A protein surface that combines an exposed strand with a neighbouring helix and loops poses a mixed chemical problem. Its backbone groups need hydrogen-bond partners once water is displaced, while its side chains, some nonpolar and some charged, each need suitable surroundings. The site considered here lay on an Asp23 family protein, and the binder was a 92-residue minibinder. All structures and effects on binding were computed rather than measured, with each outcome reflecting how a structure prediction model judged the interface.

Target sequence: MINTDLGEVKISREVINTIVRLAMSELDSVSNIPKDATKKIHTKLPKVEIENNEVKVNVYVSFYYGTEIKKEVEKLQENIKNSIETMVELKVSAVNVYVYDIMPKEEN

Starting binder sequence: NEEEEFTEEDLITMGRVGLIIKQNIIKLEEDDENDEVIITLSKDAKDDDLDLVLKFIEYRGWFKEAVIFFDESAIIRLKRRHFRRIMRQAAQ

Here is the predicted structure of the unmutated complex.
Amino acid sequence: MINTDLGEVKISREVINTIVRLAMSELDSVSNIPKDATKKIHTKLPKVEIENNEVKVNVYVSFYYGTEIKKEVEKLQENIKNSIETMVELKVSAVNVYVYDIMPKEEN
Amino acid sequence: NEEEEFTEEDLITMGRVGLIIKQNIIKLEEDDENDEVIITLSKDAKDDDLDLVLKFIEYRGWFKEAVIFFDESAIIRLKRRHFRRIMRQAAQ
């Protein structure tokens, strides 16, 4: 399915979204999508823009309190960039990370 | 929210947060429809400083959202009155 639209970017968007979800799941500091995420996510869903063979990704995350947020964001940005450039062979011009919540980690 | 008491430690931290913002802010935008402000902080802000700003705002329940760009600048959205309260503390 991925290779049916070699001249088009629609399938690449779906692949990129999968890469993003996998990269986020690799970080213990990133909380799951909040229960009310549909309100926020509905206007803030991951957004992939592809123009002139360059990719811009906007991702939405929440972190647990106590996270070194900037360092974890940098890890996420590098993971997403490297994965996209390897798997899709497009240049990534930006991975912008929207932090919409910082949550206390459950200790119970 | 506006009626919450501040501990002495809260006031000290809020003052530090306001100074960090003052030292690193490069843009201030206003969203009058939501009574919110959007501040842009320089990419040269230290990692620990940005973390302190975000964590304090969330600790107070004042957090709306932030964007950390690939080039490491940050945009933070919060209520206008909370931003003013922070900056007032830093002015002391």

In the starting model, binder strand 3 ran alongside the target strand containing V97 and V99, and binder helix 2 lay against the start of the target helix at I69 and K70. Each design added a mutation to the running best, initially this starting binder.

## Design 1: E65->P

The mutation E65->P, in binder strand 3, underperformed the running best in silico. The glutamate had only grazed target V99 and Y100, yet the proline variant could not be placed reliably. Proline lacks an amide hydrogen and restricts the backbone, so it may have distorted the pairing strand.

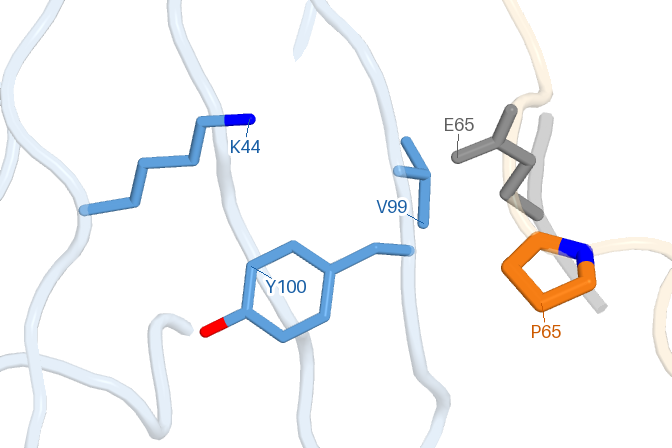
Binder E65->P near target V99 and Y100, with the old side chain in gray, the new one in orange and target residues in blue. Here and below, any dashes link polar atoms that lie close in one sampled model; the text counts only contacts that most of the models share.

## Design 2: L54->E

In binder helix 2, L54->E underperformed in silico. Leucine had rested against target I69, and its replacement left no dependable model of the complex. A carboxylate is costly to strip of water, and a nonpolar neighbour probably offered little in return.

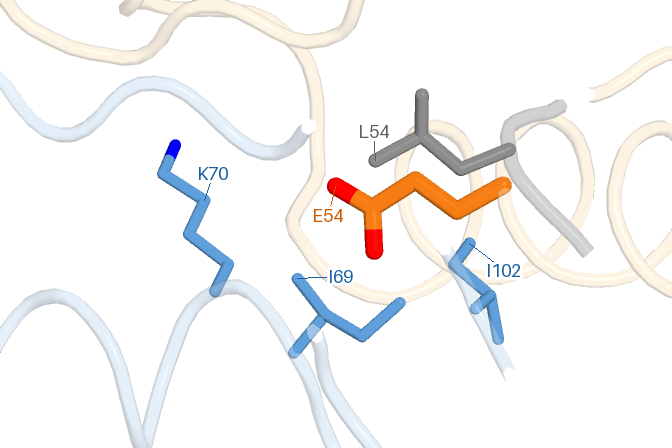
Binder L54->E, overlaid on the earlier design's pose, with target I69, K70 and I102.

## Design 3: F70->H

The binder loop mutation F70->H performed about as well as the running best in silico and was not retained. Phenylalanine had touched target Q77, K81, A94 and V95. Histidine kept only the A94 contact and the backbone hydrogen bond to target N96, and binder E72 lost its salt bridge to target K70. The larger ring's extra packing apparently contributed little.

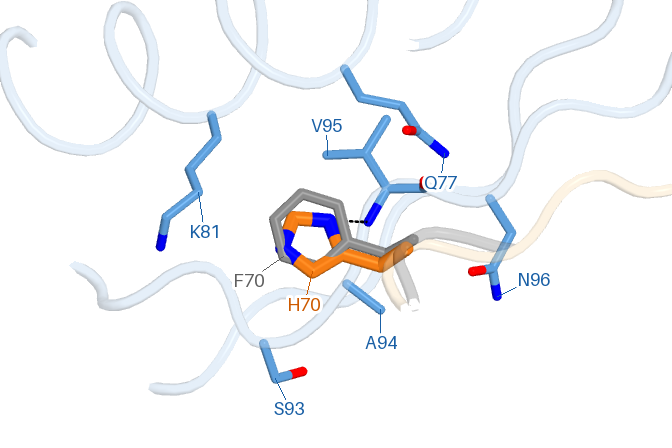
Binder F70->H among target Q77, K81, A94, V95 and N96.

## Design 4: D51->F

With D51->F in helix 2, the binder underperformed in silico. Aspartate had lain against target E68 and I69 and hydrogen-bonded to the backbone of I69 and K70. Amide groups in a helix's first turn lack partners within the helix, and a carboxylate can cap them. Phenylalanine cannot, which may explain why no convincing pose emerged.

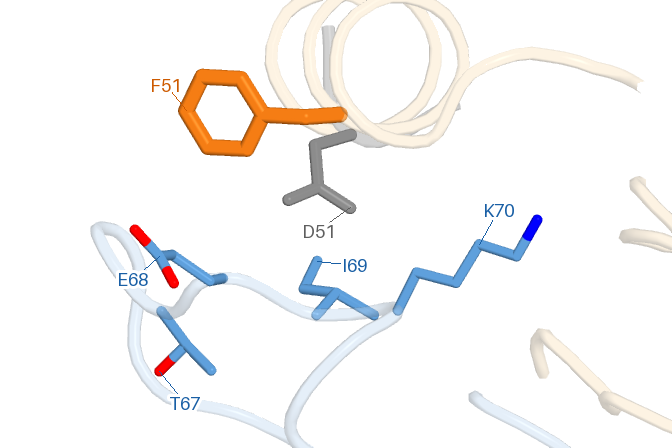
Binder D51->F, overlaid on the earlier design's pose, with target T67, E68, I69 and K70.

## Design 5: F69->W

Enlarging a ring in binder strand 3 through F69->W gave a design that underperformed in silico. Phenylalanine had contacted target N96 while its backbone hydrogen-bonded to target Q77. With tryptophan the binder's placement became uncertain, perhaps because the bulkier indole did not fit beside the paired strands.

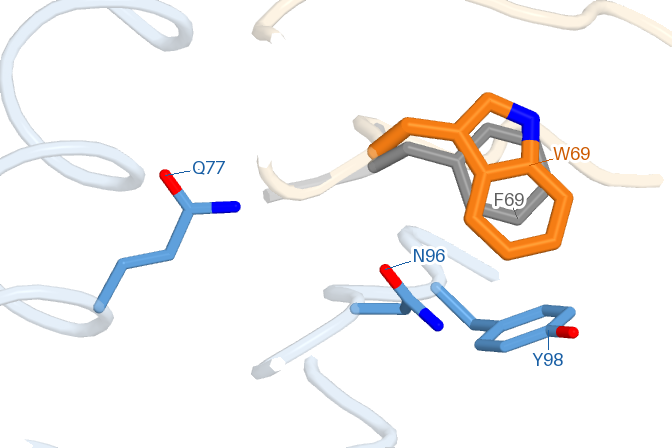
Binder F69->W beside target Q77, N96 and Y98.

## Design 6: D51->Y

The mutation D51->Y, in binder helix 2, underperformed in silico and yielded no trustworthy pose. Tyrosine can form hydrogen bonds, but its hydroxyl sits at the far end of a rigid ring. It probably could not meet the backbone of target I69 and K70 as the short aspartate had.

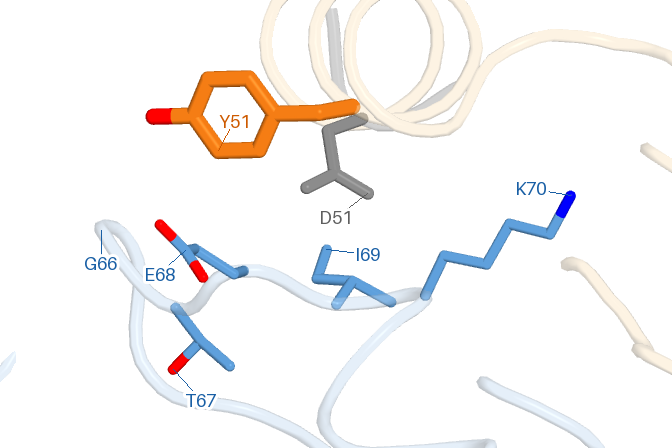
Binder D51->Y, overlaid on the earlier design's pose, with target G66 through K70.

## Design 7: I68->K

A design carrying I68->K in binder strand 3 underperformed in silico. Isoleucine had packed against target V73, with its backbone hydrogen-bonded to target V97 and Q77. The lysine variant had no well-defined docking arrangement, plausibly because it brought a charge into a nonpolar space between the target's helix and strand.

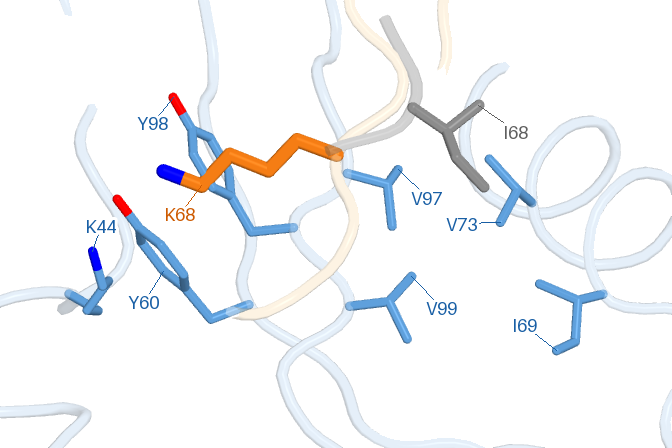
Binder I68->K, overlaid on the earlier design's pose, with target I69, V73, V97 and V99.

## Design 8: I68->E

The opposite charge, introduced by I68->E, also underperformed in silico. Where isoleucine had met target V73, glutamate gave no reliable contacts to examine. The setback with either sign suggested that this binder position needed a nonpolar side chain.

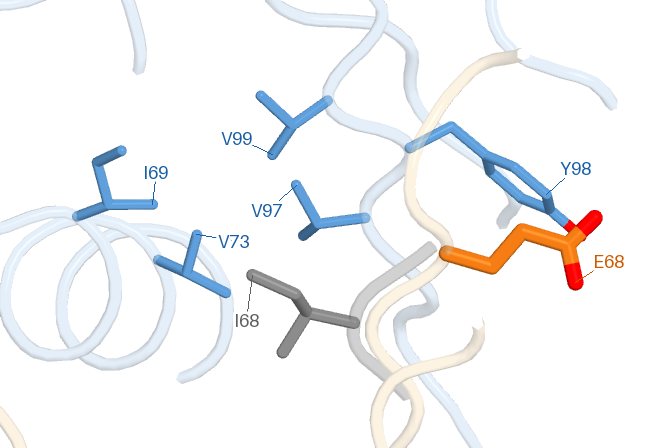
Binder I68->E near target I69, V73, V97 and V99.

## Design 9: D47->E

Lengthening an acid in binder helix 2 by D47->E produced a design that underperformed in silico. Aspartate had formed a salt bridge with target K70 while lying near the like charge of target E74. Glutamate preserved the charge, yet the complex could not be modelled with confidence. The contacts did not explain this sensitivity.

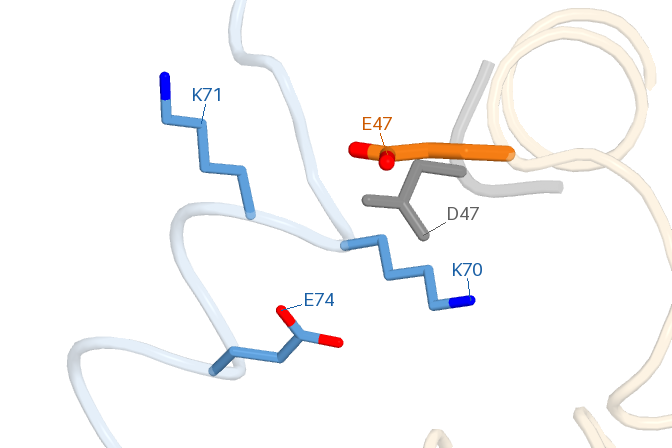
Binder D47->E beside target K70, K71 and E74.

## Design 10: E58->A

The mutation E58->A, in binder helix 2, outperformed the running best in silico by a wide margin and was carried forward. Glutamate had touched target I102 but held its negative charge close to target D101. Alanine kept the I102 contact without the charge, so relief of repulsion was the likeliest cause.

The interface also shifted elsewhere. Binder K55 gained a hydrogen bond to the backbone of target Y65, binder I68 reached target K70, and binder F70 traded its backbone hydrogen bond to target N96 for one to the V95 backbone. Packing was lost between binder D51 and target E68, and between binder F70 and target A94.

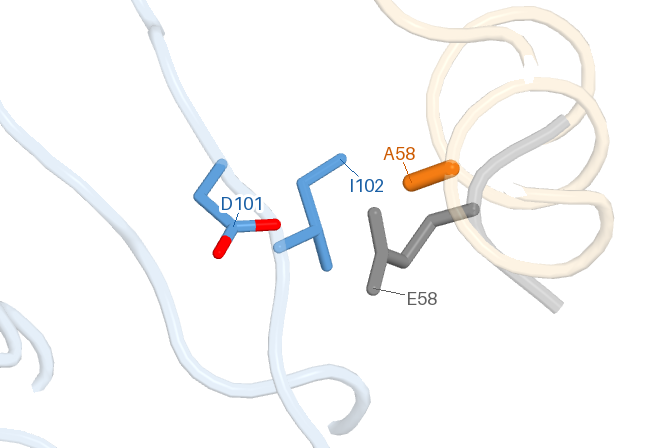
Binder E58->A beside target D101 and I102.

## Design 11: D51->Q

Against the new running best, D51->Q in binder helix 2 underperformed severely in silico. Glutamine still hydrogen-bonded to the backbone of target I69 and K70, and also reached that of T67, while its packing moved from I69 to E68. Binder F63 picked up target I102, but binder K55 lost its hydrogen bonds to target Y65 and T67 and its contact with I69. A longer, neutral cap seemed a poor substitute, and may have unsettled the neighbouring lysine.

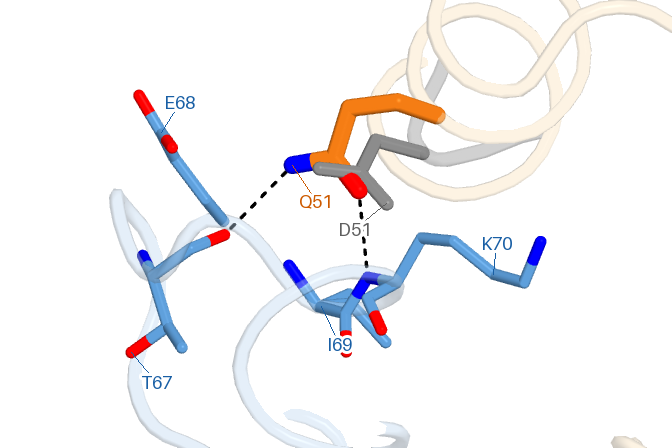
Binder D51->Q with target T67, E68, I69 and K70.

## Design 12: D51->E

The charge-preserving mutation D51->E underperformed by a large margin in silico, leaving the binder without a credible pose. Negative charge alone was therefore insufficient. Together with the aromatic and glutamine variants, this implied that capping the backbone of target I69 and K70 depended on aspartate's short reach.

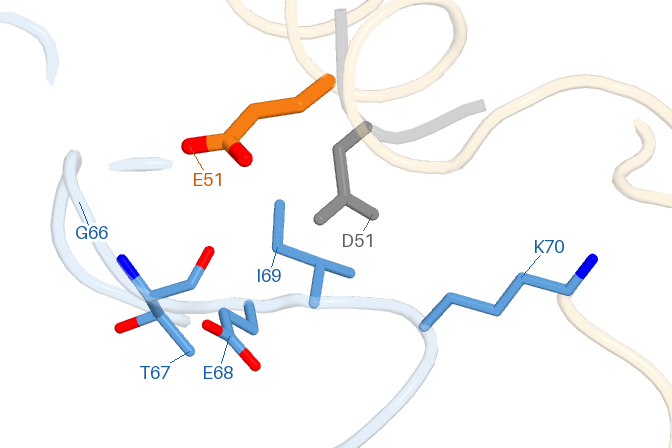
Binder D51->E with target G66 through K70.

## Design 13: F63->M

With F63->M in the loop before strand 3, the binder outperformed the running best in silico, and the mutation was kept alongside E58->A. Phenylalanine had lain across target V99, Y100 and D101, whereas methionine touched only V99 and D101. Binder D51 regained target E68, and binder F70 gained packing against target S93 and A94 while losing its backbone hydrogen bond to V95. The flexible side chain may have let the wider interface settle more comfortably.

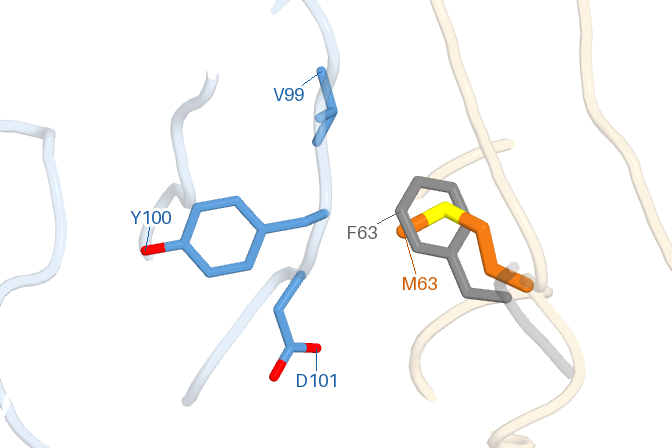
Binder F63->M against target V99, Y100 and D101.

## Design 14: K55->D

The charge reversal K55->D, in binder helix 2, underperformed in silico. Lysine had hydrogen-bonded to the backbone of target Y65 and T67 and packed against Y65, I69 and I102. Aspartate, shorter and unable to donate hydrogen bonds to carbonyls, kept only the Y65 packing, which probably accounted for the decline. Binder L54 came into contact with target I69, but binder M63 parted from target V99, and binder F70 from target S93 and A94.

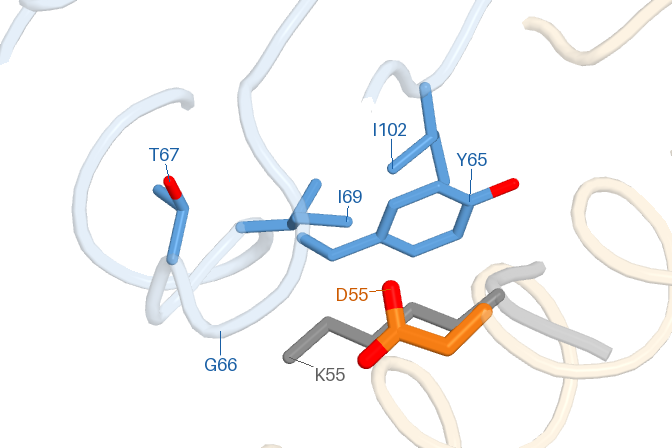
Binder K55->D among target Y65, T67, I69 and I102.

## Design 15: E72->G

Removing a side chain from binder strand 4 through E72->G gave a design that outperformed the running best in silico and replaced it. Glutamate had touched target K70 but lay close to the acidic target E74. Glycine instead hydrogen-bonded to K70 through its backbone. Reduced repulsion and the new bond apparently outweighed the loss of the salt bridge between binder D47 and target K70.

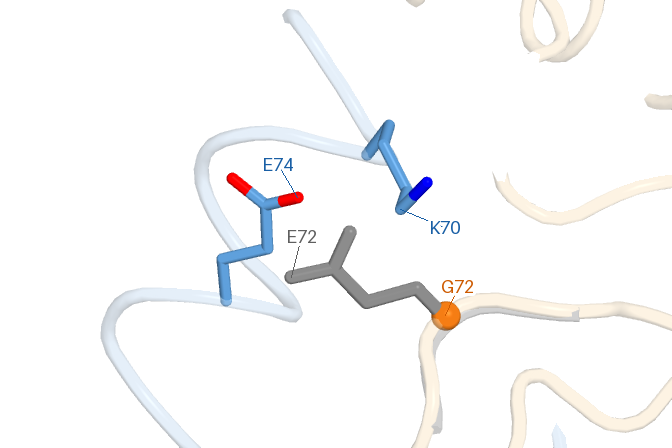
Binder E72->G beside target K70 and E74.

## Design 16: I68->S

In binder strand 3, I68->S underperformed heavily in silico. Isoleucine's packing against target K70 and V73 and its backbone hydrogen bonds to Q77 and V97 gave way to a contact with target Y98. Binder A66 also lost its pairing with target V99, and binder K55 and Y59 lost packing against target I102 and Y65, respectively. New polar contacts from binder K43, A45 and D47 to target K70 did not compensate. Nonpolar bulk here seemed to hold the strand in place.

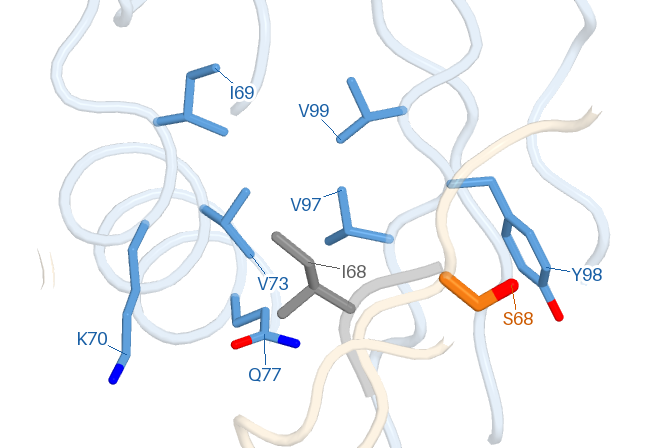
Binder I68->S among target K70, V73, Q77, V97, Y98 and V99.

## Design 17: I68->F

The mutation I68->F roughly matched the running best in silico and was not adopted. Phenylalanine preserved the packing against target K70 and V73 and the pairing with V97, and extended to target I69 and V99. The backbone hydrogen bond to target Q77 disappeared, as did the contact between binder F69 and target N96. The space appeared to accept a larger nonpolar group without rewarding it.

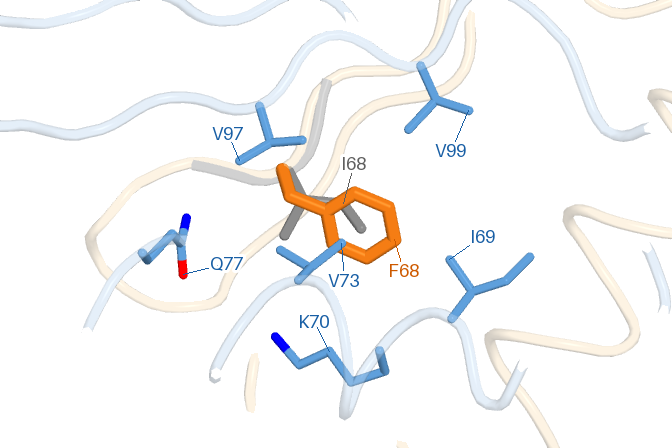
Binder I68->F among target I69, K70, V73, Q77, V97 and V99.

## Design 18: V67->I

In silico performance was essentially unchanged by V67->I in binder strand 3, so valine stayed. Both side chains rested against target Y98. Both are also branched near the backbone and well suited to strands, and the added carbon found no new partner.

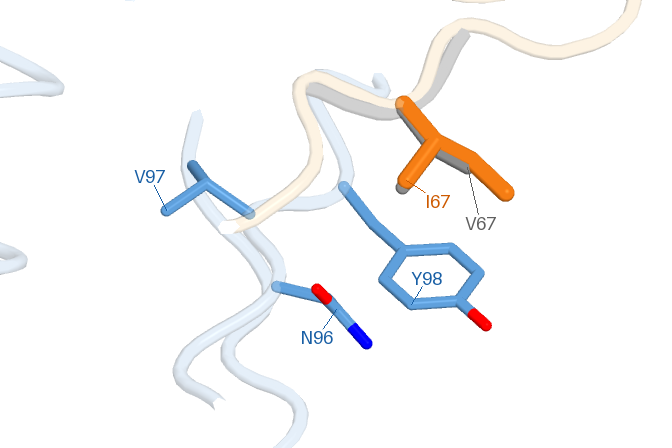
Binder V67->I beside target N96, V97 and Y98.

## Design 19: F70->Y

The binder loop mutation F70->Y came out about level with the running best in silico and was set aside. Tyrosine kept the contacts with target Q77, S93, A94 and V95 and the backbone hydrogen bond to N96, but no longer touched K81. As with histidine, the exact ring seemed to matter little.

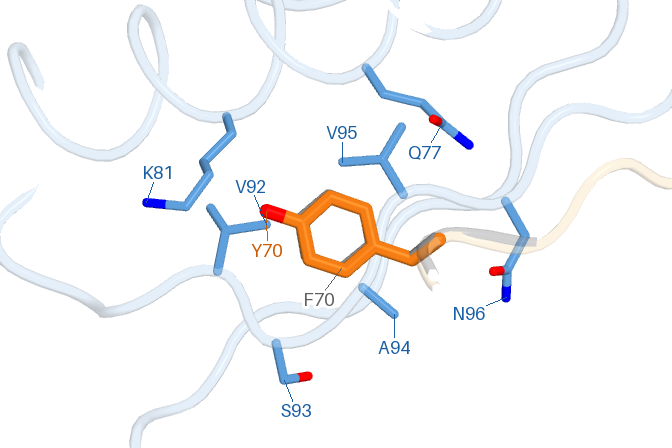
Binder F70->Y among target Q77, K81, S93, A94, V95 and N96.

## The resulting binder and the target's preferences

The overall best was design 15, which combined E58->A, F63->M and E72->G. It far outperformed the starting binder in silico, and its interface was predicted with confidence.

Final binder sequence: NEEEEFTEEDLITMGRVGLIIKQNIIKLEEDDENDEVIITLSKDAKDDDLDLVLKFIAYRGWMKEAVIFFDGSAIIRLKRRHFRRIMRQAAQ

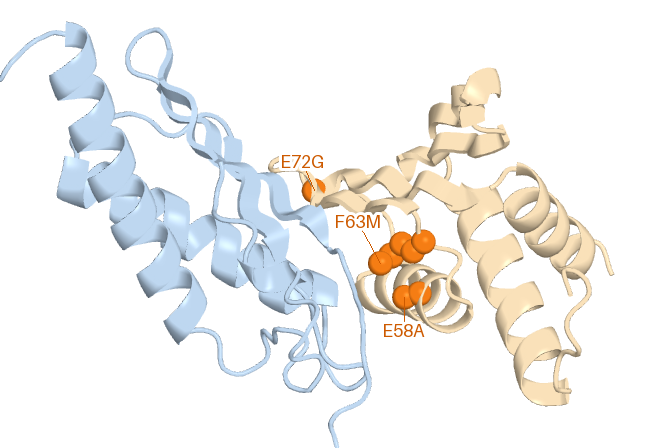
The final complex, with the target in pale blue, the binder in pale orange and the E58->A, F63->M and E72->G sites as orange spheres.

The predictions favored a binder whose A66 and I68 paired, backbone to backbone, with target V99 and V97. Binder position 68 needed a substantial nonpolar side chain against target V73: isoleucine or phenylalanine served, whereas lysine, glutamate and serine did not. On binder helix 2, they favored a short aspartate at position 51 to cap the target helix and a lysine at position 55 to reach the backbone of target Y65 and T67.

Around these anchors, the predictions favored small, uncharged residues at binder positions 58 and 72, near the target acids D101 and E74, and methionine over phenylalanine at binder position 63. Binder position 67 accepted valine or isoleucine, and position 70 accepted each aromatic ring tried. The binder changes to avoid were longer side chains at 51, acids at 54 or 55, glutamate at 47, proline at 65 and tryptophan at 69. Overall, the best predicted binding came from satisfying the target's exposed backbone, supporting the paired strand with nonpolar packing and removing glutamates that faced the target's own acids.